The binder covers a surface of the 30S ribosome-binding factor RbfA from Buchnera aphidicola made up of a helix, the exposed edge of a neighboring strand, nearby loops and the start of a later helix. An 88-residue minibinder starts with its second strand along that edge and its second helix resting beside it.

Target: MKKKNRIYRISNELQKTITNILYKNINDPKIKVVNTTISDVKLSSDLSQAKIFVSFLYEKKNIKKNINILQKYSKYIRMLLSKYMTLRIIPKLFFIHDDSLIEGCKISNLIKNTIQKDKLKKKNHKYQVSI

Starting binder: MSEEELEERNVELVKILLKDEDGEILRTLRANVPKSKKVEFLLKIAEAYAKYIKDDFALEMYDEDDNLIATVYVEREDGKVFFEPVVN

In silico complex, binder last:
Amino acid sequence: MKKKNRIYRISNELQKTITNILYKNINDPKIKVVNTTISDVKLSSDLSQAKIFVSFLYEKKNIKKNINILQKYSKYIRMLLSKYMTLRIIPKLFFIHDDSLIEGCKISNLIKNTIQKDKLKKKNHKYQVSI
Amino acid sequence: MSEEELEERNVELVKILLKDEDGEILRTLRANVPKSKKVEFLLKIAEAYAKYIKDDFALEMYDEDDNLIATVYVEREDGKVFFEPVVN
Repeated sequence: MKKKNRIYRISNELQKTITNILYKNINDPKIKVVNTTISDVKLSSDLSQAKIFVSFLYEKKNIKKNINILQKYSKYIRMLLSKYMTLRIIPKLFFIHDDSLIEGCKISNLIKNTIQKDKLKKKNHKYQVSI
Repeated sequence: MSEEELEERNVELVKILLKDEDGEILRTLRANVPKSKKVEFLLKIAEAYAKYIKDDFALEMYDEDDNLIATVYVEREDGKVFFEPVVN
């Protein structure tokens, strides 16, 4: 439980810091910062690798190209993370396209299907008990 | 300088929380958003999630100081989807 909380905290800090680096430190005209949304960061349990889920909200074309450009900068971004973050281990970065912001929701959909059924029953009960 | 290039220079780093109808945080997103298009950006995300989340939900946009900038409520009624933006 405490190790899982540390992983979530580092993942959130990575998400914030990488988003900031994309704006402040990446001066490649092929990278349109306003088009790039980081929707999730999944850190490995040994903290050695991080999957950075990215969506391109304004540009639906050239997704593979955009991911490849980000991945080319992964070592540079990792070096900047070592300067901005106080981590003993700076993870390797793997940029992954998040098609329609879905990747983080797959696990949540299994849990939410059960929760949604319970909430729907509760919601229907409330509608039937009116004043 | 094109309008697009000006917008890329005039951006704000935002945090966006996806919340279910009980207020539970389902996801945190981070982006650099043109200051003139914050609500449009948030609506674009809401439309994307409405394709996959079939219950009510909300998106909350915060600035770097954790001040709430805007919210989009997404509500479903009689098979229709309603989007209600609120600007703070």

All structures and outcomes here come from computation, not experiment. Every edit is in the binder, and each variant is compared with the template, the best design so far.

## Variant 1: positions 27 and 52

What do Arg27Glu in the second strand and Tyr52Lys in the second helix do?

Result: The pair is computed to be strongly unfavorable, and no reliable complex emerges. In the template, Arg27 forms a salt bridge with the target's Asp98, while Tyr52 rests against its Ser100 and Ile102. Glutamate would probably repel Asp98, though losing the aromatic ring may also matter.

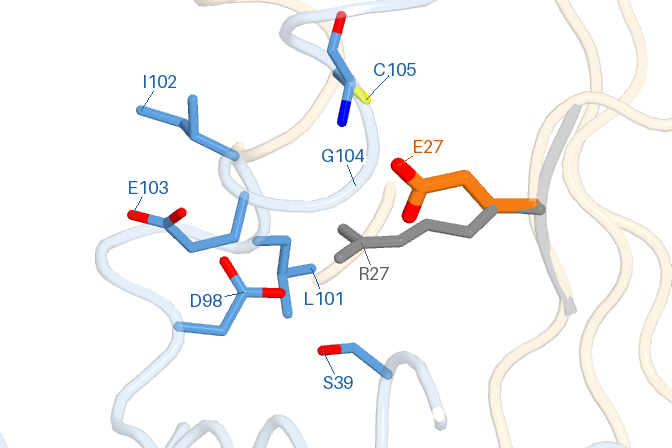
Arg27Glu overlaid on the template's pose near Ser39, Asp98 and Leu101, with the old side chain gray, the new one orange and target residues blue. These views use one predicted model apiece and draw its polar contacts as dashes; the text follows the consensus of the predictions, so the two can differ.

## Variant 2: positions 30, 48 and 56

How do Arg30Glu, Ala48His and the loop edit Asp56Trp fare?

Result: They underperform badly in silico, leaving the binder's placement uncertain. The template's Arg30 lies across the target's Gln15, Lys16 and Thr19, and Ala48 just grazes its Leu101. Asp56 has no lasting contact. Glutamate may cover the target helix less well, or histidine may crowd Leu101.

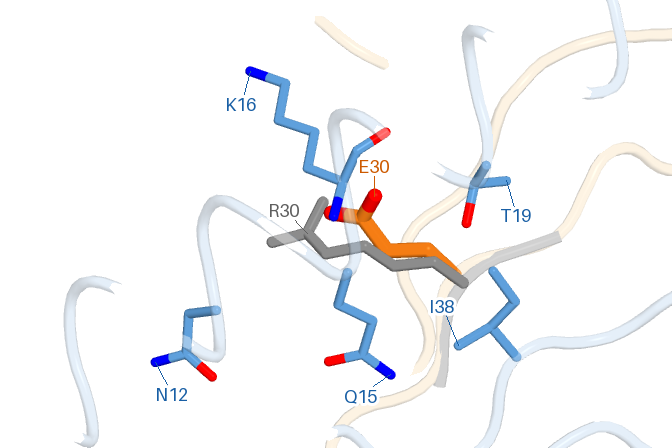
Arg30Glu superimposed on the template's pose near the target's Gln15, Lys16, Thr19 and Ile38.

## Variant 3: positions 13 and 49

What follows from Leu13Asn in the first strand and Tyr49Gln in the second helix?

Result: This is a poorer predicted binder. Leu13 and Tyr49 give up packing against the target's Thr19 and Leu101, and their replacements hydrogen-bond to its Asn20 and Ser100 backbone as the binder shifts. Polar groups already bond well with water, so the new bonds may not repay the lost nonpolar contact.

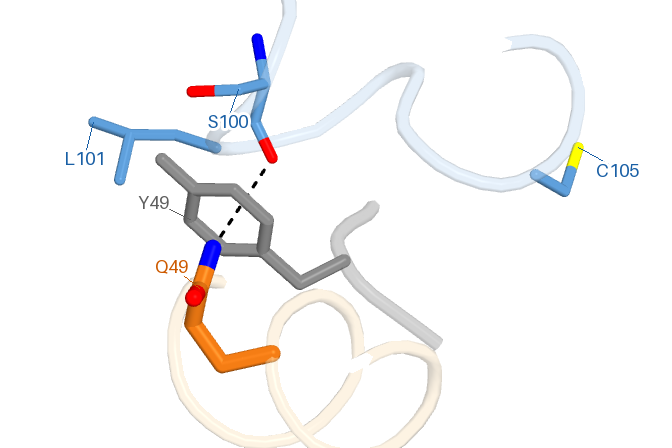
Tyr49Gln beside the target's Ser100, Leu101 and Cys105.

## Variant 4: positions 13, 22 and 56

What happens with Leu13Ala, Asp22Asn and Asp56Leu?

Result: Binding is predicted to weaken sharply, with no dependable pose. The two aspartates sit in loops without stable target contacts. That makes shortening Leu13, which leans on the target's Thr19, a plausible but unproven cause.

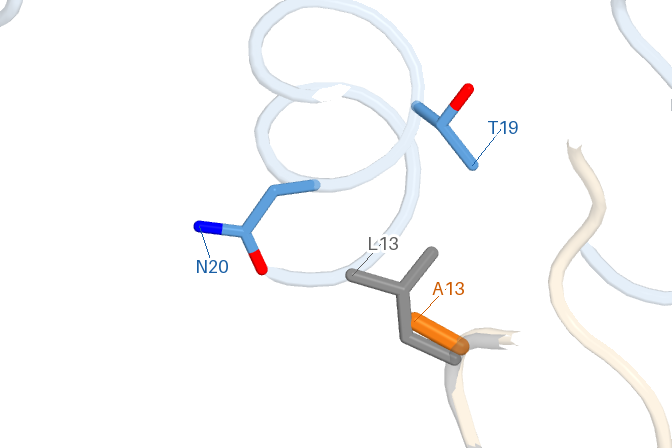
Leu13Ala placed on the template's pose beside the target's Thr19 and Asn20.

## Variant 5: positions 8 and 53

How does Glu8Gln in the first helix combine with the loop edit Ile53Phe?

Result: The combination underperforms in silico. The binder shifts, residue 8 moves from the target's Val34 to Val33, and residue 53 loses a faint touch on its Lys112. Binder Lys44 also leaves target Leu57. These small changes offer no clear explanation.

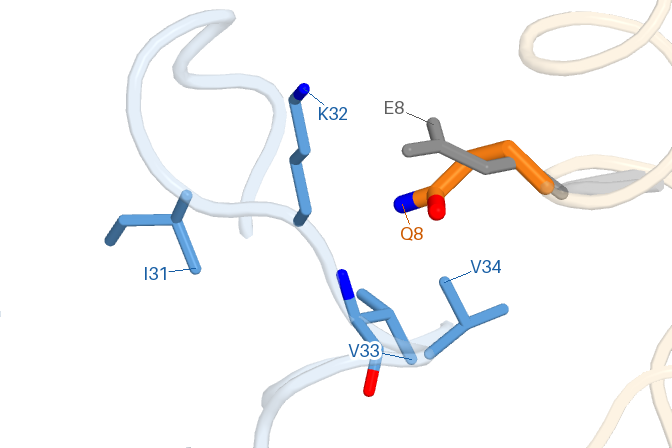
Glu8Gln near the target's Lys32, Val33 and Val34, with the old binder overlaid on the new pose.

## Variant 6: positions 32, 49 and 56

What is the effect of Asn32Met in the second strand, with Tyr49Ile and Asp56Trp?

Result: The set is computed to be unfavorable. Asn32 hydrogen-bonds to the target's Thr19 backbone and touches its Tyr23 and Val33, whereas methionine keeps only Tyr23 in a shifted pose. Ile49 meets the target's Leu101 and Ile102, and Trp56 finds no steady partner. Methionine may surrender a hydrogen bond without gaining packing in return.

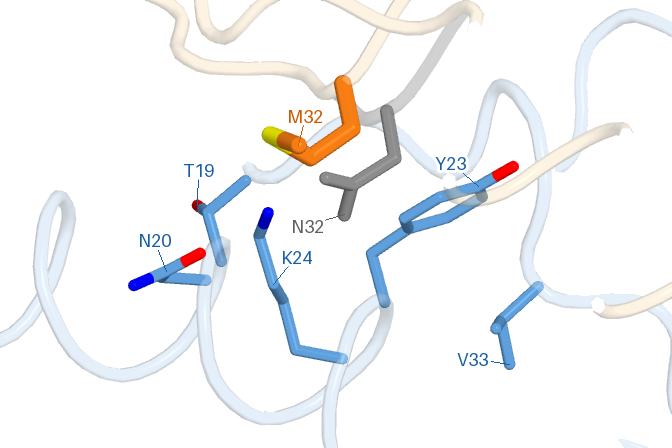
Asn32Met near the target's Thr19, Tyr23 and Val33.

## Variant 7: positions 11 and 32

What comes of Val11Ala in the first strand together with Asn32Ile?

Result: This is a far better predicted binder and becomes the template. Ile32 nestles among the target's Thr19, Leu22, Tyr23, Val33 and Val34, and its backbone now pairs with Asn35 and Thr36. Ala11 gives up target Val34 but keeps Tyr23, adding a backbone hydrogen bond to it. As the binder shifts, its Leu13 also reaches Tyr23.

Isoleucine is nonpolar and favors strands, which plausibly suits both the pocket and the pairing. The smaller alanine may make room, so the credit belongs to the pair.

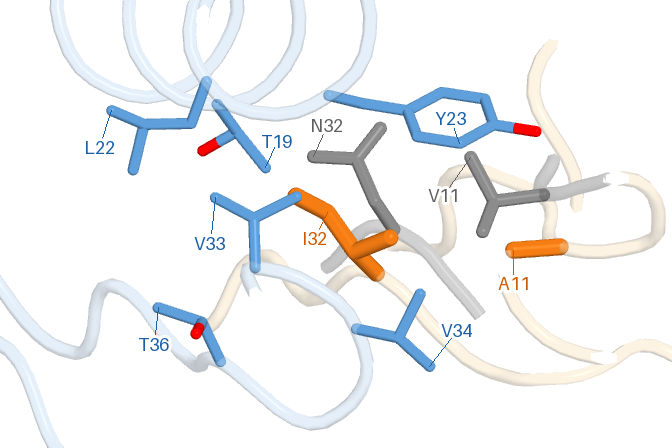
Asn32Ile and Val11Ala with the target's Thr19, Leu22, Tyr23, Val33, Val34 and Thr36.

## Variant 8: positions 26 and 30

How does the second strand respond to Leu26Ala and Arg30Ala?

Result: The variant underperforms by a wide margin in silico. Ala30 keeps the backbone pairing with the target's Ile38 but no longer reaches its Lys16, and binder Leu13 loses target Tyr23. Position 26 has little contact before or after. Arginine's reach may matter, or Leu26 may support the binder's fold.

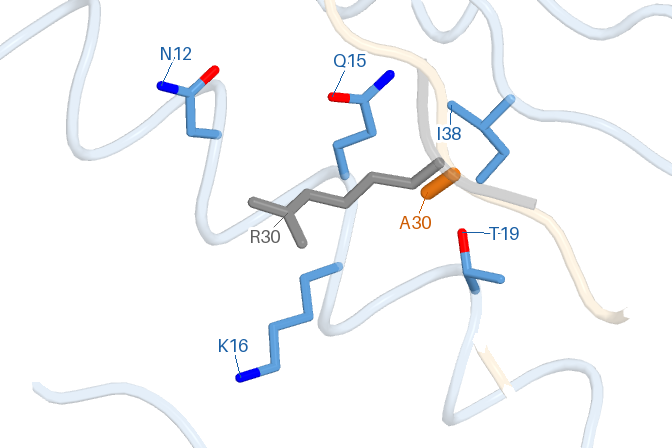
Arg30Ala beside the target's Gln15, Lys16, Thr19 and Ile38.

## Variant 9: positions 27, 32 and 55

What do Arg27Lys, Ile32Asn and the loop edit Asp55Glu bring?

Result: They are predicted to weaken binding greatly. Lys27 stays positive but loses the salt bridge to the target's Asp98 and the hydrogen bonds to its Ser39. Asn32 bonds to the target's Thr19 backbone, giving up strand pairing and most pocket contacts. Either loss could be responsible, while position 55 sheds only a glancing contact.

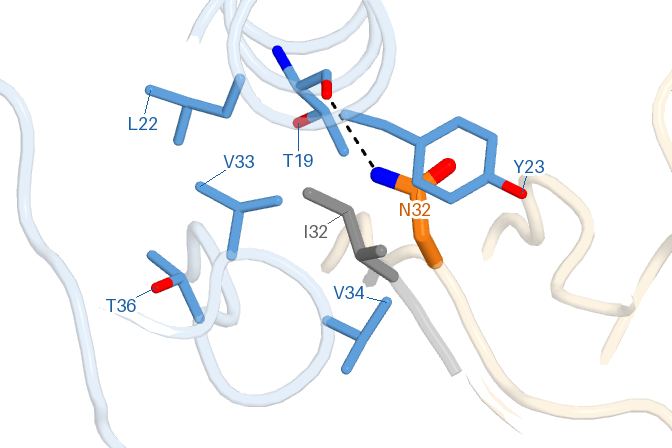
Ile32Asn among the target's Thr19, Leu22, Tyr23, Val33 and Val34.

## Variant 10: positions 29 and 30

How do the adjacent edits Leu29Thr and Arg30Met perform?

Result: Together they make a much poorer predicted binder. Thr29 still lies on the target's Thr37 and Ser39, and Met30 keeps all of arginine's partners. The binder shifts and its Leu13 leaves target Tyr23, but the contacts do not account for so large a drop.

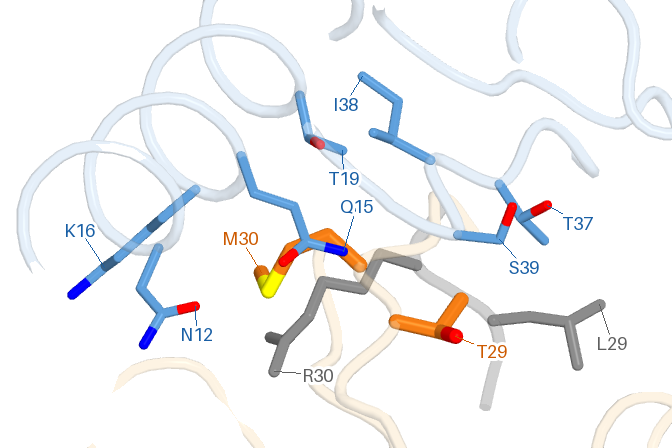
Arg30Met and Leu29Thr with the target's Gln15, Lys16, Thr19, Thr37 and Ser39.

## Variant 11: positions 29 and 52

What happens when Leu29Trp accompanies Tyr52Arg?

Result: The change is computed to be highly unfavorable. Trp29 keeps the target's Thr37 and Ser39, but Arg52 only skims its Ser100. The pose moves, breaking binder Arg27's salt bridge and Ala11's packing on target Tyr23. The bulky tryptophan may displace the strand, although the loss of tyrosine could contribute.

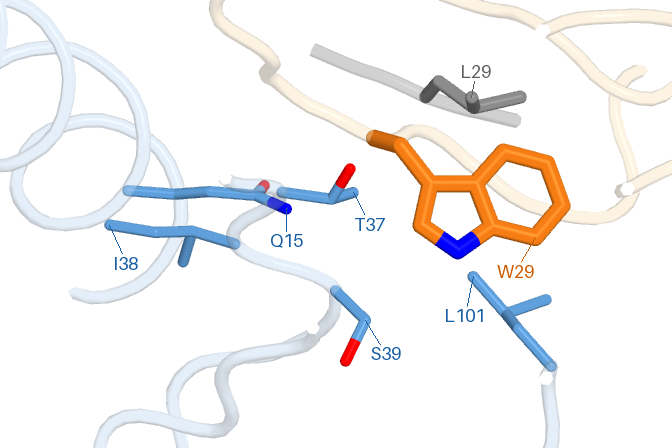
Leu29Trp near the target's Thr37, Ser39 and Leu101.

## Variant 12: positions 11 and 84

What do Ala11His and, in the fifth strand, Glu84Arg do?

Result: They are predicted to weaken binding. His11 keeps the backbone hydrogen bond to the target's Tyr23 but stops packing on it, and binder Ile32 loses target Val34. Histidine may be too large here. Arg84 also loses glutamate's light contact with the target's Asn124, His125 and Lys126, where positive charge may be unwelcome.

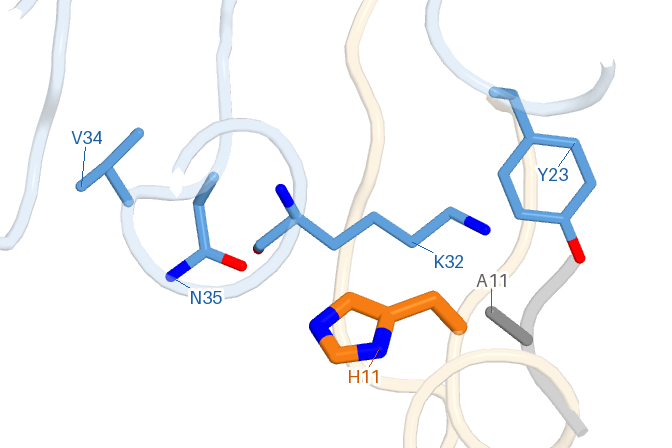
Ala11His near the target's Tyr23, Lys32, Val34 and Asn35.

## Variant 13: positions 48 and 83

How do Ala48Ser in the second helix and Phe83Leu in the fifth strand fare?

Result: The pair outperforms the template in silico and is carried forward. Where alanine has no stable contact, Ser48 hydrogen-bonds to the target backbone at Ser100 and Leu101 and packs against Leu101, which binder Ile45 also regains. Leu83 stops packing on the target's Tyr127 but keeps its backbone pairing there and its contact with Val129. A small hydroxyl plausibly suits the exposed backbone, though neither edit is tested alone.

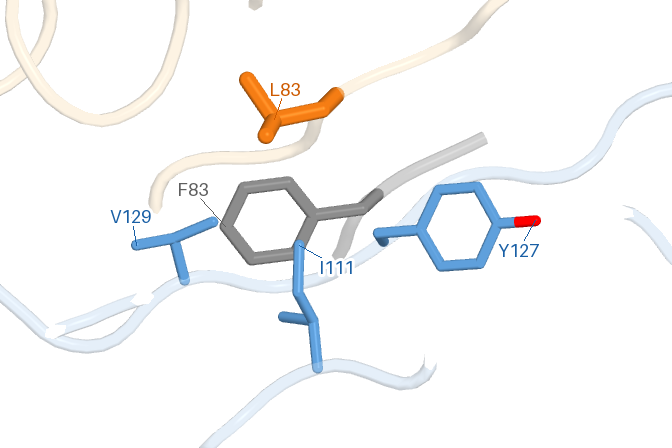
Phe83Leu beside the target's Ile111, Tyr127 and Val129.

## Variant 14: positions 27 and 32

What do Arg27Lys and Ile32Asn do on this template?

Result: A steep weakening of binding is predicted. Lys27 hardly reaches the target's Ser39 and Asp40 and forms no bridge to its Asp98. Asn32 again trades strand pairing and most of the pocket for a bond to the target's Thr19 backbone. The similarity to variant 9 suggests that Asp55Glu is not needed for such a drop.

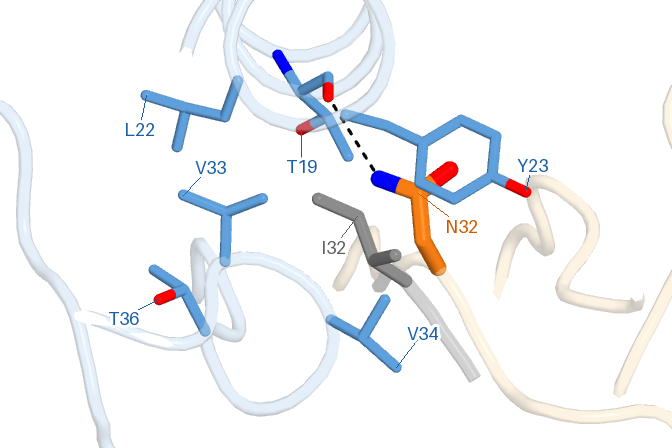
Ile32Asn with the target's Thr19, Leu22, Tyr23 and Thr36.

## Variant 15: positions 32 and 52

What if Ile32Asn is paired with Tyr52Arg?

Result: This variant underperforms heavily in silico. Arg52 adds hydrogen bonds to the target backbone at Asp99 and Ser100, but Asn32 loses the strand pairing and the target's Leu22 and Val33. Ile32Asn now accompanies a large drop with or without Arg27Lys, which supports a key role for isoleucine.

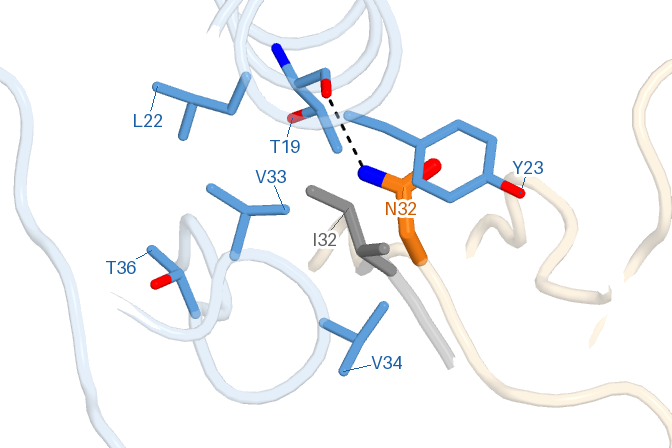
Ile32Asn near the target's Leu22, Tyr23, Val33 and Val34.

## Variant 16: positions 12 and 32

What follows from Glu12Ile in the first strand and Ile32Leu?

Result: The outcome is a far poorer predicted binder. Leu32 keeps the target's Tyr23, Val33 and Val34, but loses its Thr19 and Leu22 along with the backbone pairing. Binder Ala11 leaves target Tyr23, and position 12 loses its slight touch there. Leucine matches isoleucine in size, so branching next to the backbone may be what counts, although Glu12Ile could share the blame.

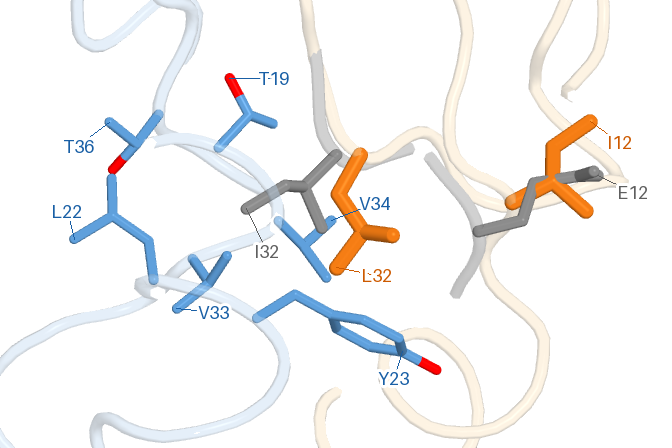
Ile32Leu and Glu12Ile with the target's Thr19, Leu22, Tyr23, Val33 and Val34.

## Variant 17: positions 29, 47 and 51

How does Leu29Met perform with Glu47Ala and Lys51Arg in the second helix?

Result: The three are predicted to strengthen binding and are kept. Met29 stays on the target's Thr37 and Ser39 while releasing its Leu101. Ala47 retains the target's Val129 and adds Ile107, and Arg51 rests on its Ile131 as lysine does. Removing a charge from a nonpolar patch may help, but the individual contributions are unresolved.

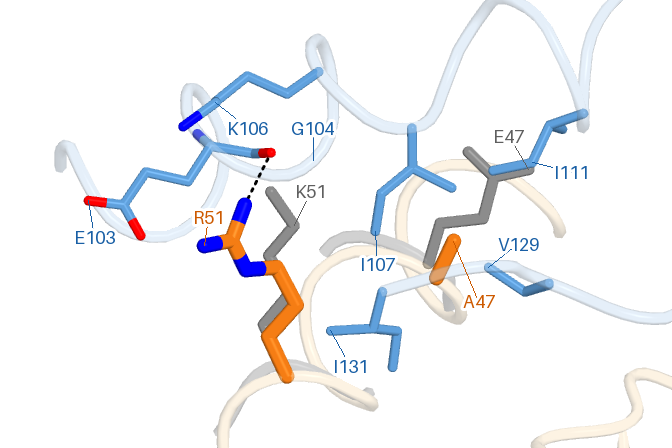
Lys51Arg and Glu47Ala with the target's Ile107, Ile111, Val129 and Ile131.

## What the predictions favor

Variant 17 is the best design overall and a far better predicted binder than the start. It carries Val11Ala, Leu29Met, Asn32Ile, Glu47Ala, Ala48Ser, Lys51Arg and Phe83Leu.

Final binder: MSEEELEERNAELVKILLKDEDGEILRTMRAIVPKSKKVEFLLKIAASYARYIKDDFALEMYDEDDNLIATVYVEREDGKVFLEPVVN

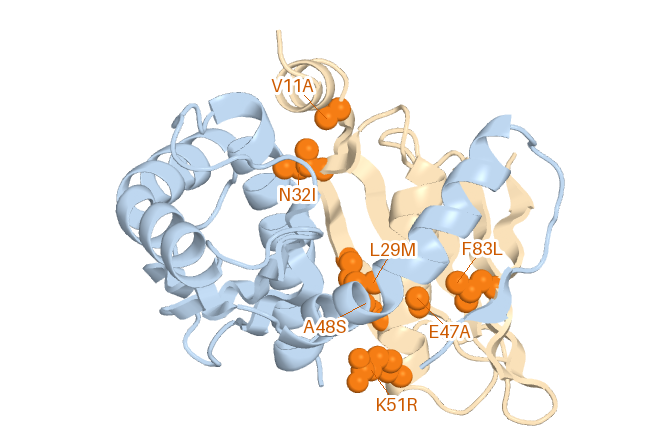
The final complex, with the target pale blue, the binder pale orange and side chains that differ from the start as orange spheres.

The predictions favor a binder strand paired with the target's edge at Asn35, Thr36 and Ile38. Isoleucine at binder position 32 fills the pocket around target Leu22 and Tyr23, supported by a small Ala11 and a nonpolar Leu13. Along the same strand, Arg27 bridges to target Asp98, methionine or leucine at 29 covers target Thr37 and Ser39, and Arg30 lies across the target helix.

On the binder's second helix, the favored side chains are Ile45, a small Ser48 and Tyr49 against target Leu101, Tyr52 on target Ser100, and Ala47 facing target Ile107 and Val129. Binder Val81 and Leu83 add backbone pairing with the target's tail at Val129 and Tyr127.

Since all edits are tested in combination, the warnings are inferences. The predictions argue against replacing Ile32, even with leucine, or either arginine at 27 and 30. They also discourage bulk at 11 and 48, threonine or tryptophan at 29, a positive residue at 52, and trading nonpolar packing at 13 and 49 for hydrogen bonds.